Designing a minibinder against 6-carboxy-5,6,7,8-tetrahydropterin synthase

The target was 6-carboxy-5,6,7,8-tetrahydropterin synthase from Bacteroidota, or possibly one domain of it, with this sequence: MNKRFTFEMAHALRGYPGPCRHIHGHSYVLEVSVAGRLGAAGAADEGMVMDFGVLKTIVHQSVLTHYDHALVLHLEERPAIPMDHPLFARTVFVPWQPTCENLLRDIVERVSQRLPTDLRLAHARLYETATNWADWMPAGSTSAR

The site centred on a strand near the target's C-terminus, together with nearby loops and a helix bearing charged side chains. All structures and binding outcomes described here were predicted by computer, and none was measured.

The starting design was a minibinder of 94 residues: GLSADEVWEKLYALAQELAAEYGDADFFTRRAHSDDDDDDYDDDSSARFRFSITRRSRDADGDERDVVLVFPRSAFDGSRDELLRLARRALIGQ

The two are predicted to dock like this:
């Protein structure tokens, strides 16, 4: 099952030699695919693996509440940001460069931690633009191998 | 030369093969518009993009380790076996 989510987020890449070192934003598109781990339950047929409402709630609560309409910066940028100013009220500091691939890695971790144990993320993609994206492919080490 | 989409399909297939073969790690692929070019190439040429694969594993202490291979443009001109050998050397250490 594949589900798409959108969010608006600004960021900057600390120390980057090009324009991405300046604050700029994207209309991100997140695509996630969920698969069953398959058990004795009746979910072994070609039916729905999970309720889309459940997946939507997980992504909203674990991802969008943190990143939608946020400014995301490396934590070492913190001294330069006047956090008492309302313009910066939704600034999120992370211990990694907020590149598309690193953001996707964090998103995958956040969603995977909240998925029911009979489900797994099978794939995720994060678009920065229509032509720029990152994909995540899980390790083949699941017990459902 | 190859278009950006043709390079991407080769890279994505490579990453799928590595993920299947080395099941102790996650793999990430990246296609990004290159910020290094002074001129805006007005086409879909692969030269406008940077392509990479990241292997993410955990050590014995549970700490994450990333190894990143940024592909030189010429890596996609050779055979698939040459591409696999480059990726295994850089990402796996073989």
């Amino acid at each position: 099952m594949n589900k798409r989510f959108t969010f608006e987020m600004a960021h900057a890449l600390r120390g980057y030699p090009g324009p991405c070192r300046h604050i700029h934003g994207h209309s991100y598109v997140l695509e996630v695919s969920v698969a069953g781990r398959l058990g004795a339950a009746g979910a072994a047929d070609e039916g729905m693996v999970m309720d889309f409402g459940v997946l939507k709630t997980i992504v909203h609560q674990s991802v969008l509440t943190h990143y939608d309409h946020a400014l995301v910066l490396h934590l070492e940028e913190r001294p330069a940001i006047p956090m008492d100013h309302p313009l910066f009220a939704r600034t999120v500091f992370v211990p990694w460069q907020p590149t598309c691939e690193n953001l996707l890695r964090d998103i995958v971790e956040r969603v995977s931690q909240r998925l029911p144990t009979d489900l797994r993320l099978a794939h995720a993609r994060l678009y920065e633009t229509a032509t720029n994206w990152a994909d995540w492919m899980p390790a083949g080490s699941t017990s459902a191998r | 030369g190859l278009s950006a989409d043709e390079v991407w399909e080769k890279l994505y297939a490579l990453a799928q093969e590595l993920a299947a073969e080395y099941g102790d790690a996650d793999f990430f692929t990246r296609r990004a518009h290159s910020d290094d070019d002074d001129d805006d190439y007005d086409d879909d040429s692969s030269a406008r993009f940077r392509f990479s694969i990241t292997r993410r594993s955990r050590d014995a202490d549970g700490d994450e380790r990333d190894v990143v291979l940024v592909f030189p443009r010429s890596a996609f001109d050779g055979s698939r076996d040459e591409l696999l050998r480059l990726a295994r050397r850089a990402l796996i250490g073989q």

The binder's first strand paired with the target's through backbone hydrogen bonds to target W133, D135 and M137, and its first helix lay against those same residues. A script chose the mutations, and each mutant was built from and compared with the working design, meaning the best design up to that point.

1. W8F+R30K+R58E changed a helix tryptophan resting on target W133 and D135, a first-strand arginine that lay against target C100 and formed salt bridges with E101 and E128, and a second-strand arginine that grazed target E109. The result was a predicted loss, and the mutant could not be placed reliably on the target. Even conservative swaps such as W8F and R30K alter size and reach, but no single mutation could be blamed.

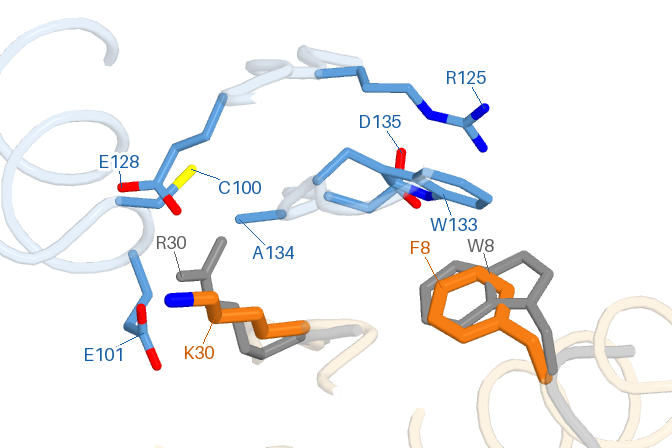
R30K and W8F near target E101, E128, W133 and D135, with old side chains in gray, new ones in orange and target residues in blue. In every panel, a dashed line is a polar contact in that particular model; only those that persist from model to model count as bonds in the text.

2. In A19V+R31I+F49H, the helix alanine had brushed target M137, P138 and G140. Binder R31 had paired with and leaned on target W133 while hydrogen bonding to the backbone of target T131, a residue that F49 met from the binder's second strand. A predicted loss followed, with no dependable model of the complex. Disturbing both neighbours of target T131 may have loosened that end of the interface.

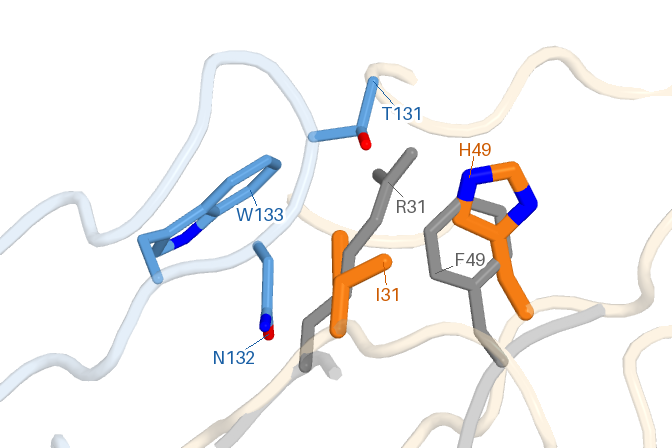
R31I and F49H beside target T131, N132 and W133.

3. T29V replaced a first-strand threonine that hydrogen bonded to target D135 through both backbone and side chain. It brought a large predicted gain and became the working design. Valine kept only the backbone bond, so the hydroxyl was dispensable. Valine has nearly the same shape as threonine and favors strands, and its nonpolar side chain was probably easier to bury near target M137.

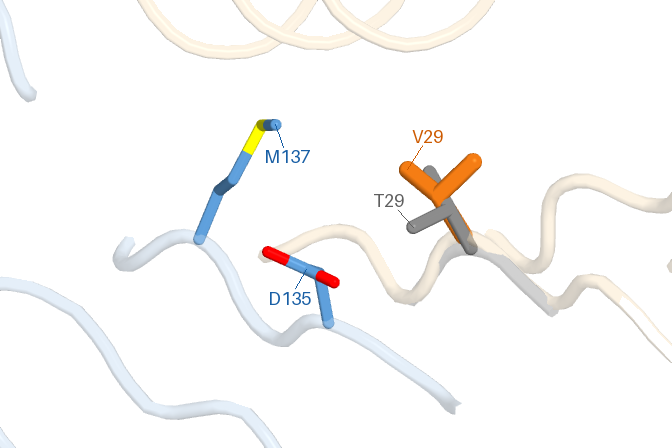
T29V with target D135 and M137.

4. D24V+R30W+R58Y altered a loop aspartate at the fringe of target A139 and two arginines: R30, bridged to target E101 and E128, and R58, now bridged to target E109. The predicted loss was large. Binder W30 hydrogen bonded to target E101, but the salt bridges vanished and Y58 found no lasting partner. The binder shifted, gaining some contacts, including a backbone bond to target A139, while its helix lost packing on target D135 and M137. The bulky tryptophan may have driven that shift, though it was not tested alone.

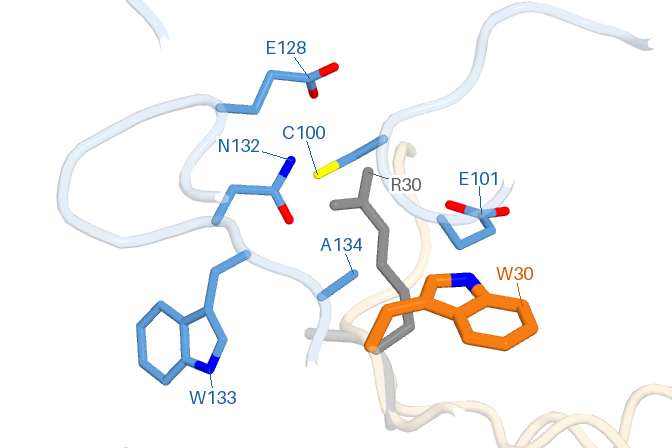
R30W among target C100, E101, E128 and A134.

5. Y22E+F27E+D66N involved a loop tyrosine skimming target G140, a phenylalanine whose backbone paired with target M137, and a third-strand aspartate bridged to target R105. This mutant showed a large predicted loss and had no trustworthy placement. Glutamate favors strands less than phenylalanine does and may have unsettled the pairing, while asparagine could not form the salt bridge.

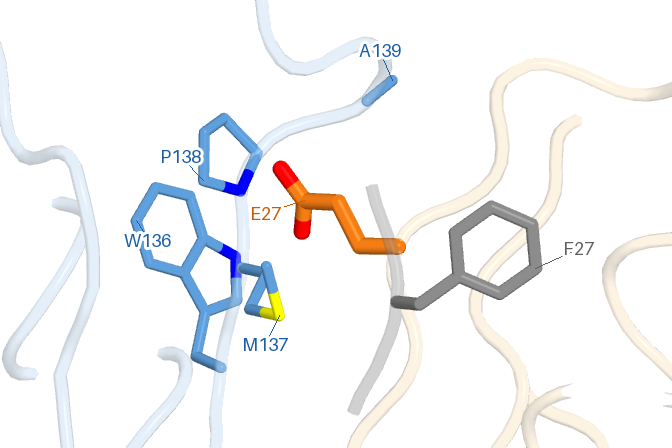
F27E alongside target W136, M137, P138 and A139.

6. F28I+H33R changed two first-strand residues, a phenylalanine packed against target L104, R105 and W136 and a histidine whose backbone bonded to target N132. A predicted gain made this the working design. Binder I28 traded target L104 for E101 while keeping the other contacts, and R33 kept the backbone bond. The branched isoleucine may have suited the strand better, although either mutation could have been responsible.

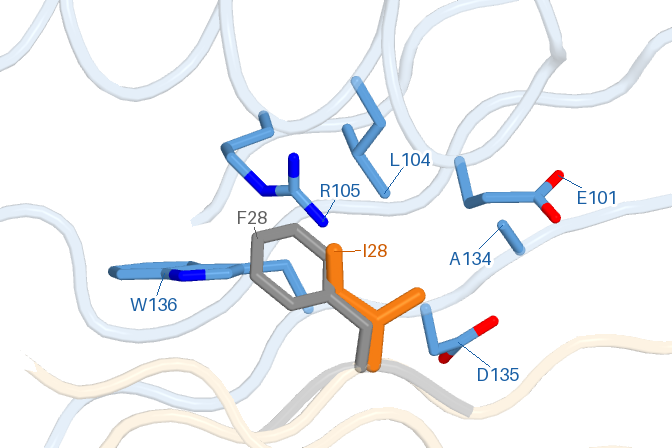
F28I with target E101, L104, R105 and W136.

7. A20I enlarged a helix alanine that only just reached target S141 and T142. Predicted binding was essentially unchanged, and the mutation was not kept. The isoleucine merely grazed target G140, which suggested that the position was too peripheral for extra nonpolar surface to count.

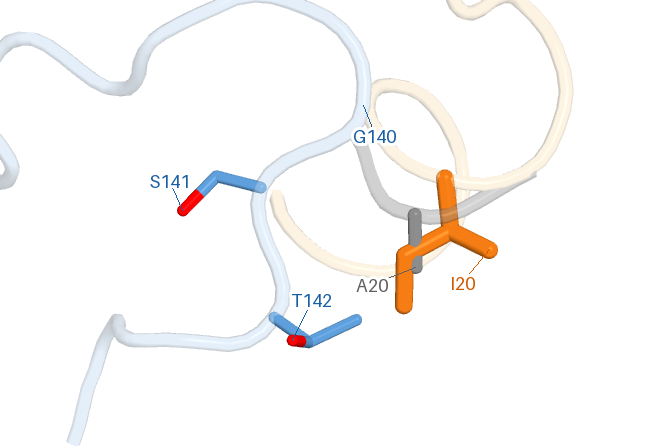
A20I near target G140, S141 and T142.

8. R30E reversed the charge of the arginine that touched target C100 and bridged to target E101 and E128. The outcome was a predicted loss. The glutamate rested on target A134 but sat close to target E101, and a new hydrogen bond from binder T54 to that residue did not compensate. Repulsion between the acids was a likely cause, though a charge reversal cannot by itself distinguish added repulsion from lost attraction.

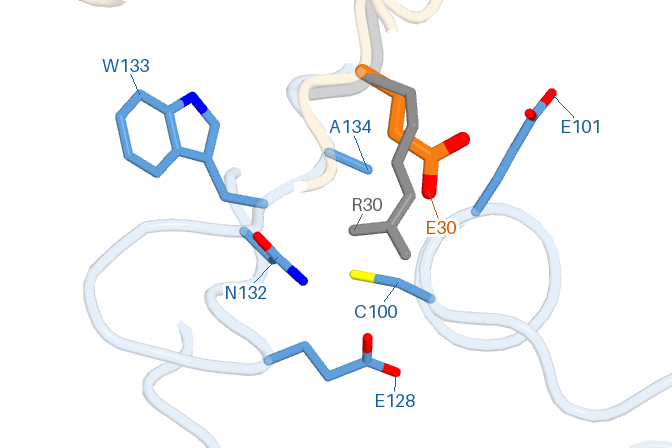
R30E with target E101, E128 and A134.

9. A19G+F49M+R56K replaced the helix alanine bordering the target's C-terminal loop, the phenylalanine on target T131, and a second-strand arginine lying against the like-charged target R105. Together they gave a predicted loss. Binder K56 behaved much as the arginine had, while M49 scarcely reached target T131. New contacts elsewhere, including a salt bridge from binder E64 to target R105, did not make up the difference. Looser packing at position 49 and glycine's tendency to weaken helices were both plausible causes.

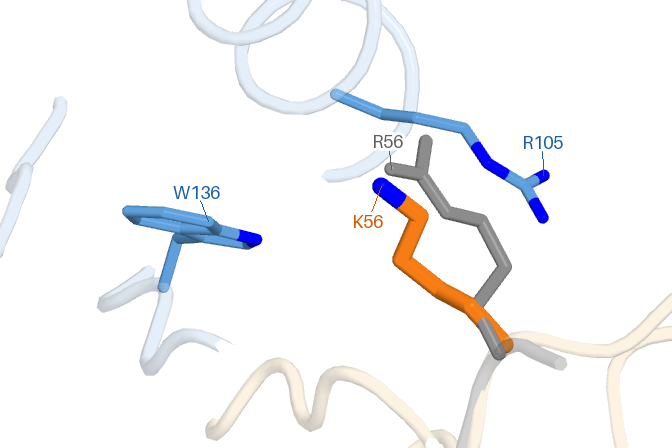
R56K beside target R105 and W136.

10. D26N+F49D+E64V changed a first-strand aspartate that hydrogen bonded to target W136 and touched P138, the phenylalanine on target T131, and a third-strand glutamate near target E109. A large predicted loss resulted. The binder took up a different position, with N26 and D49 disengaged and the V64 backbone bonded to target K3. Giving up contacts at both ends of the paired strand may have undone the original arrangement.

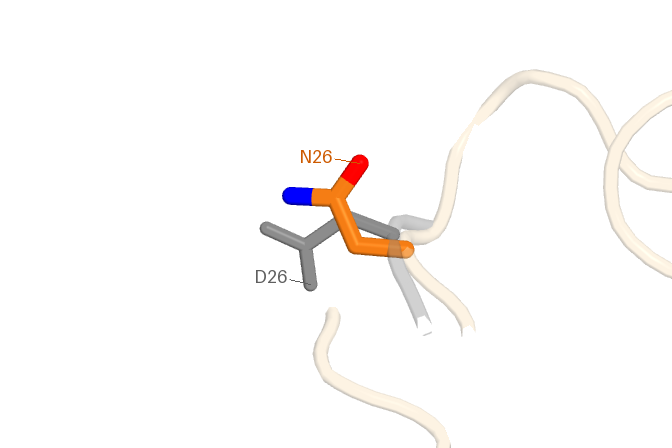
D26N with the old binder laid onto the new pose, where no target residue was close enough to draw.

11. With A19Y+D26E+D66Y, the residues replaced were the alanine beside the target's C-terminal loop, the aspartate on target W136 and P138, and the aspartate bridged to target R105. They produced a large predicted loss. Binder Y19 reached target P138 and A139, and E26 kept the bond to target W136, but Y66 made no stable contact. The missing salt bridge, or difficulty accommodating the tyrosines, may have outweighed the added packing.

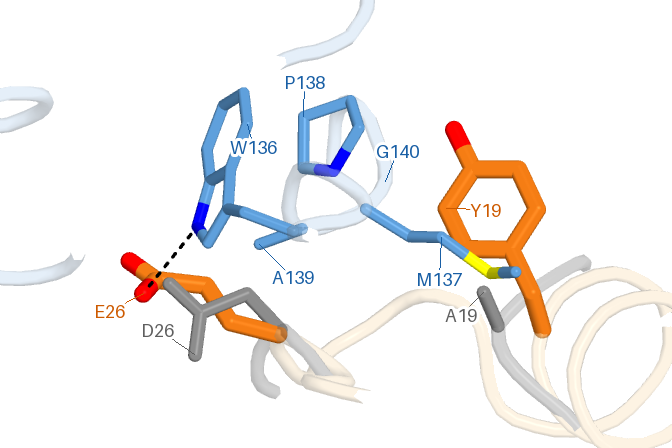
D26E and A19Y with target W136, P138 and A139.

12. V29N put an amide in place of the valine whose backbone paired with target D135. On its own it caused a large predicted loss. The pairing survived, but binder R30 lost contact with target C100, and binder R31 lost its bond to the backbone of target T131. Asparagine is polar and a poor strand former, so it probably disturbed its neighbours. Taken with T29V, this pointed to a preference for a nonpolar, beta-branched side chain.

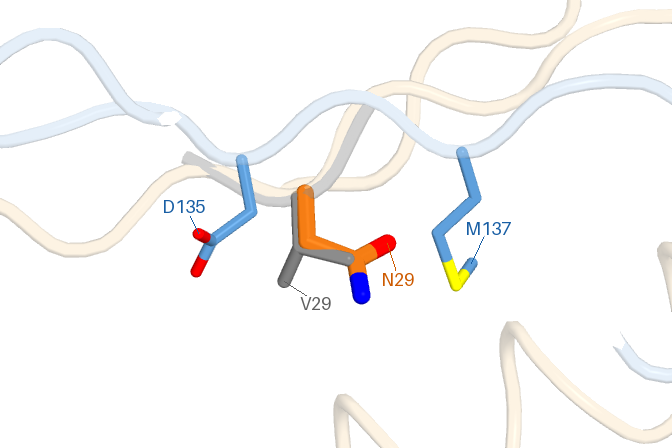
V29N beside target D135 and M137.

13. F49Q exchanged the ring resting on target T131 for a flexible polar side chain. There was a predicted loss, and the glutamine only skimmed target T131 and N132. This single mutation suggested that the ring's packing mattered, in keeping with the earlier mutants that carried histidine, methionine or aspartate here.

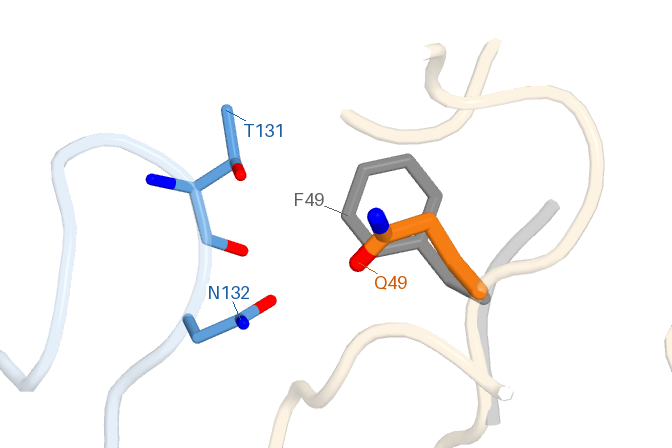
F49Q near target T131 and N132.

14. A19R+F27Y+A32R altered the helix alanine by the target's C-terminal loop, the phenylalanine paired with target M137, and a first-strand alanine that brushed target N132. The combination yielded a predicted gain and became the working design. Binder R19 lay against target M137 and hydrogen bonded to the backbone of target P138, Y27 preserved the pairing, and R32 hydrogen bonded to target Y16. The long arginines probably helped by reaching groups that alanine could not, though their separate contributions were unknown.

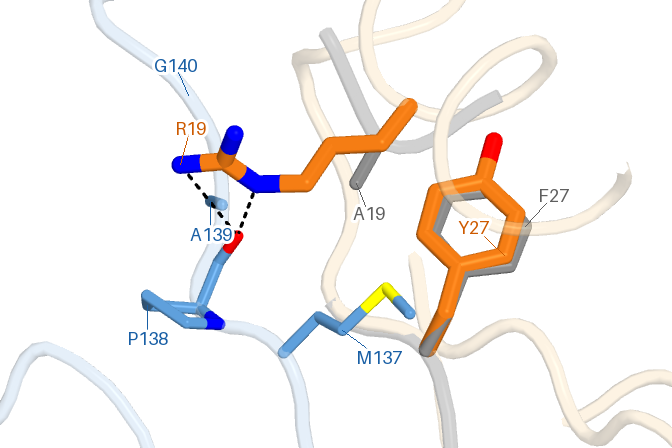
A19R and F27Y with target M137, P138, A139 and G140.

15. R19Y+R31D replaced the arginine on target M137 and P138 and the one on target T131 and W133. The predicted loss was large, and no convincing complex emerged. Aspartate is short and poorly suited to strands, so it probably could not reproduce arginine's hold on target W133. Tyrosine at binder position 19, also present in mutant 11, may have contributed.

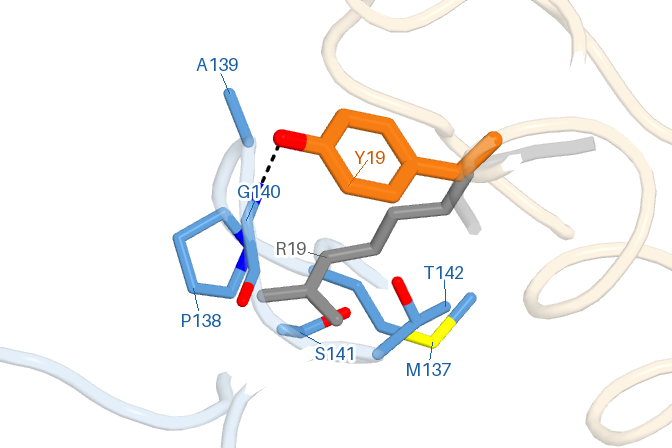
R19Y beside the target stretch from M137 to T142.

16. D26E+R30V+R32E changed an aspartate now bridged to target R105 as well as bonded to W136, the arginine bridged to target E101 and E128, and the arginine bonded to target Y16. The prediction stayed about level, so the working design was retained. Binder E26 still bonded to target W136, V30 packed against target E101 and A134, and E32 made little contact. New contacts from binder Y12, Y27 and T54 to target H123, M137 and E101, respectively, may have offset the lost salt bridges, or those bridges may have been worth little.

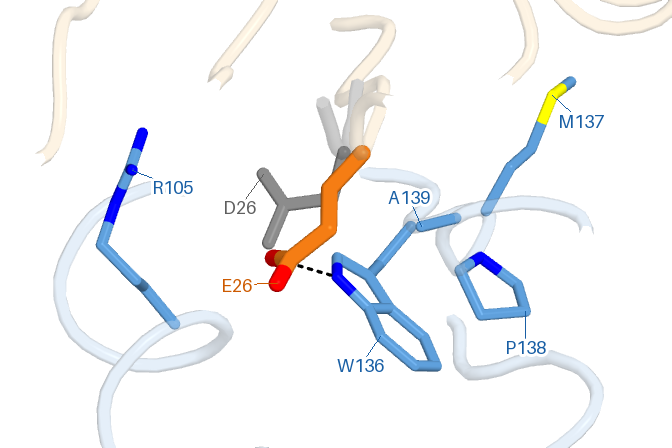
D26E with target R105, W136 and P138.

17. I28F+R56D reverted the isoleucine on target E101, R105 and W136 and replaced the arginine that lay against target R105 and now bridged to E109. The pair led to a predicted loss. Binder F28 regained target L104, and binder D56 and D66 formed salt bridges with target R105, but the bridges from position 56 to target E109 and from D26 to target R105 disappeared. The charge swap thus largely exchanged partners. The result also fitted a preference for isoleucine at position 28, without proving one.

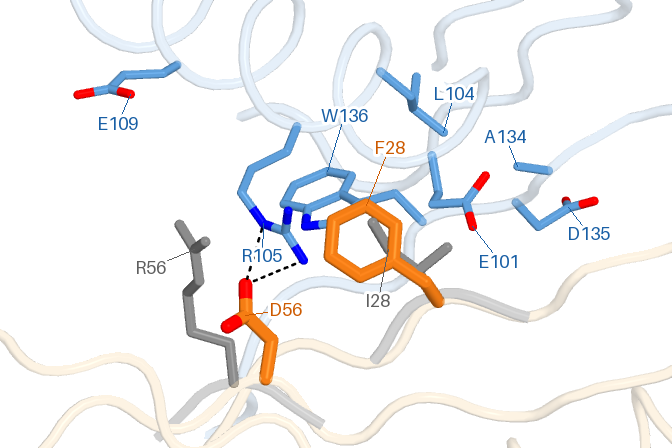
I28F and R56D among target E101, L104, R105, E109 and W136.

18. Y12F+A25G+R30A trimmed a helix tyrosine on target D135 and M137, a loop alanine skirting target P138 to G140, and the arginine bridged to target E101 and E128. This gave a predicted gain and a new working design. Binder F12 and G25 kept their predecessors' contacts, and A30 sat against target E101 and A134. Binder R19 moved its packing from target M137 to G140, and R32 settled on target N132. The contacts did not clearly explain the gain. Burying fewer polar groups may have helped, and the R30 salt bridges were evidently dispensable in this setting.

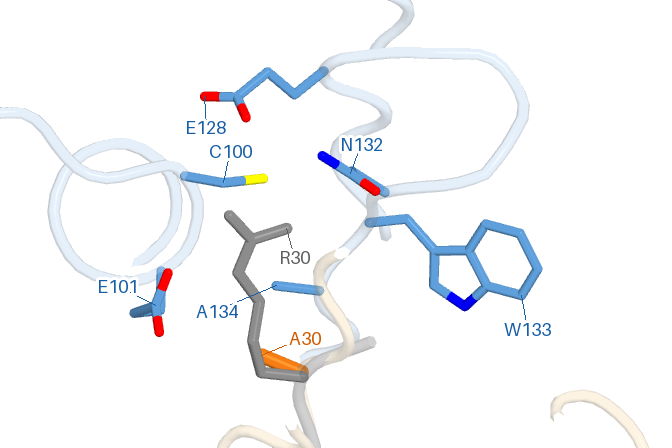
R30A with target C100, E101, E128 and A134.

Mutant 18 was the best design overall, with a confidently modelled interface and a large predicted gain over the start. It carried Y12F+A19R+A25G+F27Y+F28I+T29V+R30A+A32R+H33R, giving this sequence: GLSADEVWEKLFALAQELRAEYGDGDYIVARRRSDDDDDDYDDDSSARFRFSITRRSRDADGDERDVVLVFPRSAFDGSRDELLRLARRALIGQ

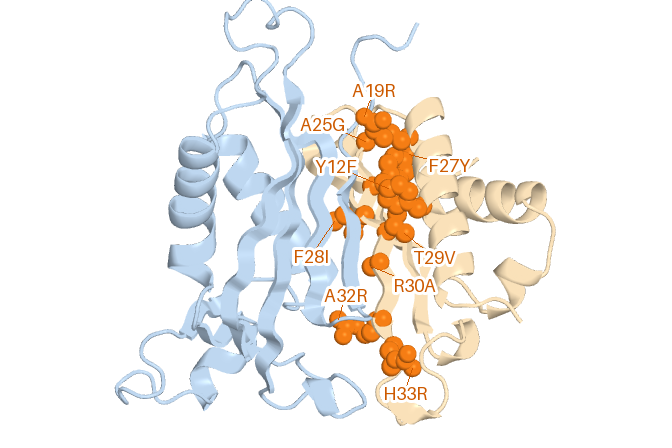
The whole final complex, with the target in pale blue, the binder in pale orange and the side chains that differ from the start as orange spheres.

The predictions favored a binder whose strand paired with target M137, D135 and W133 through positions 27, 29 and 31. The clearest side-chain preferences were nonpolar, beta-branched valine at 29 and phenylalanine at 49, against target T131. Binder W8, F12, A15 and Q16 covered the target strand from the helix, while D26 held target W136 and R105, and R31 held target T131 and W133. Evidence from combined mutations supported an aromatic residue at 27, isoleucine at 28, a small uncharged residue at 30, and arginines at 19 and 32, which ended up reaching the target's C-terminal loop and E128, respectively.

The predictions disfavored polar side chains at binder positions 29 and 49 and an acid at 30, beside target E101. Less certainly, they argued against acids at 27 or 31, tryptophan at 30, tyrosine at 19 and replacing D66. Across the series, a well-supported strand appeared to matter more for predicted binding than any one salt bridge.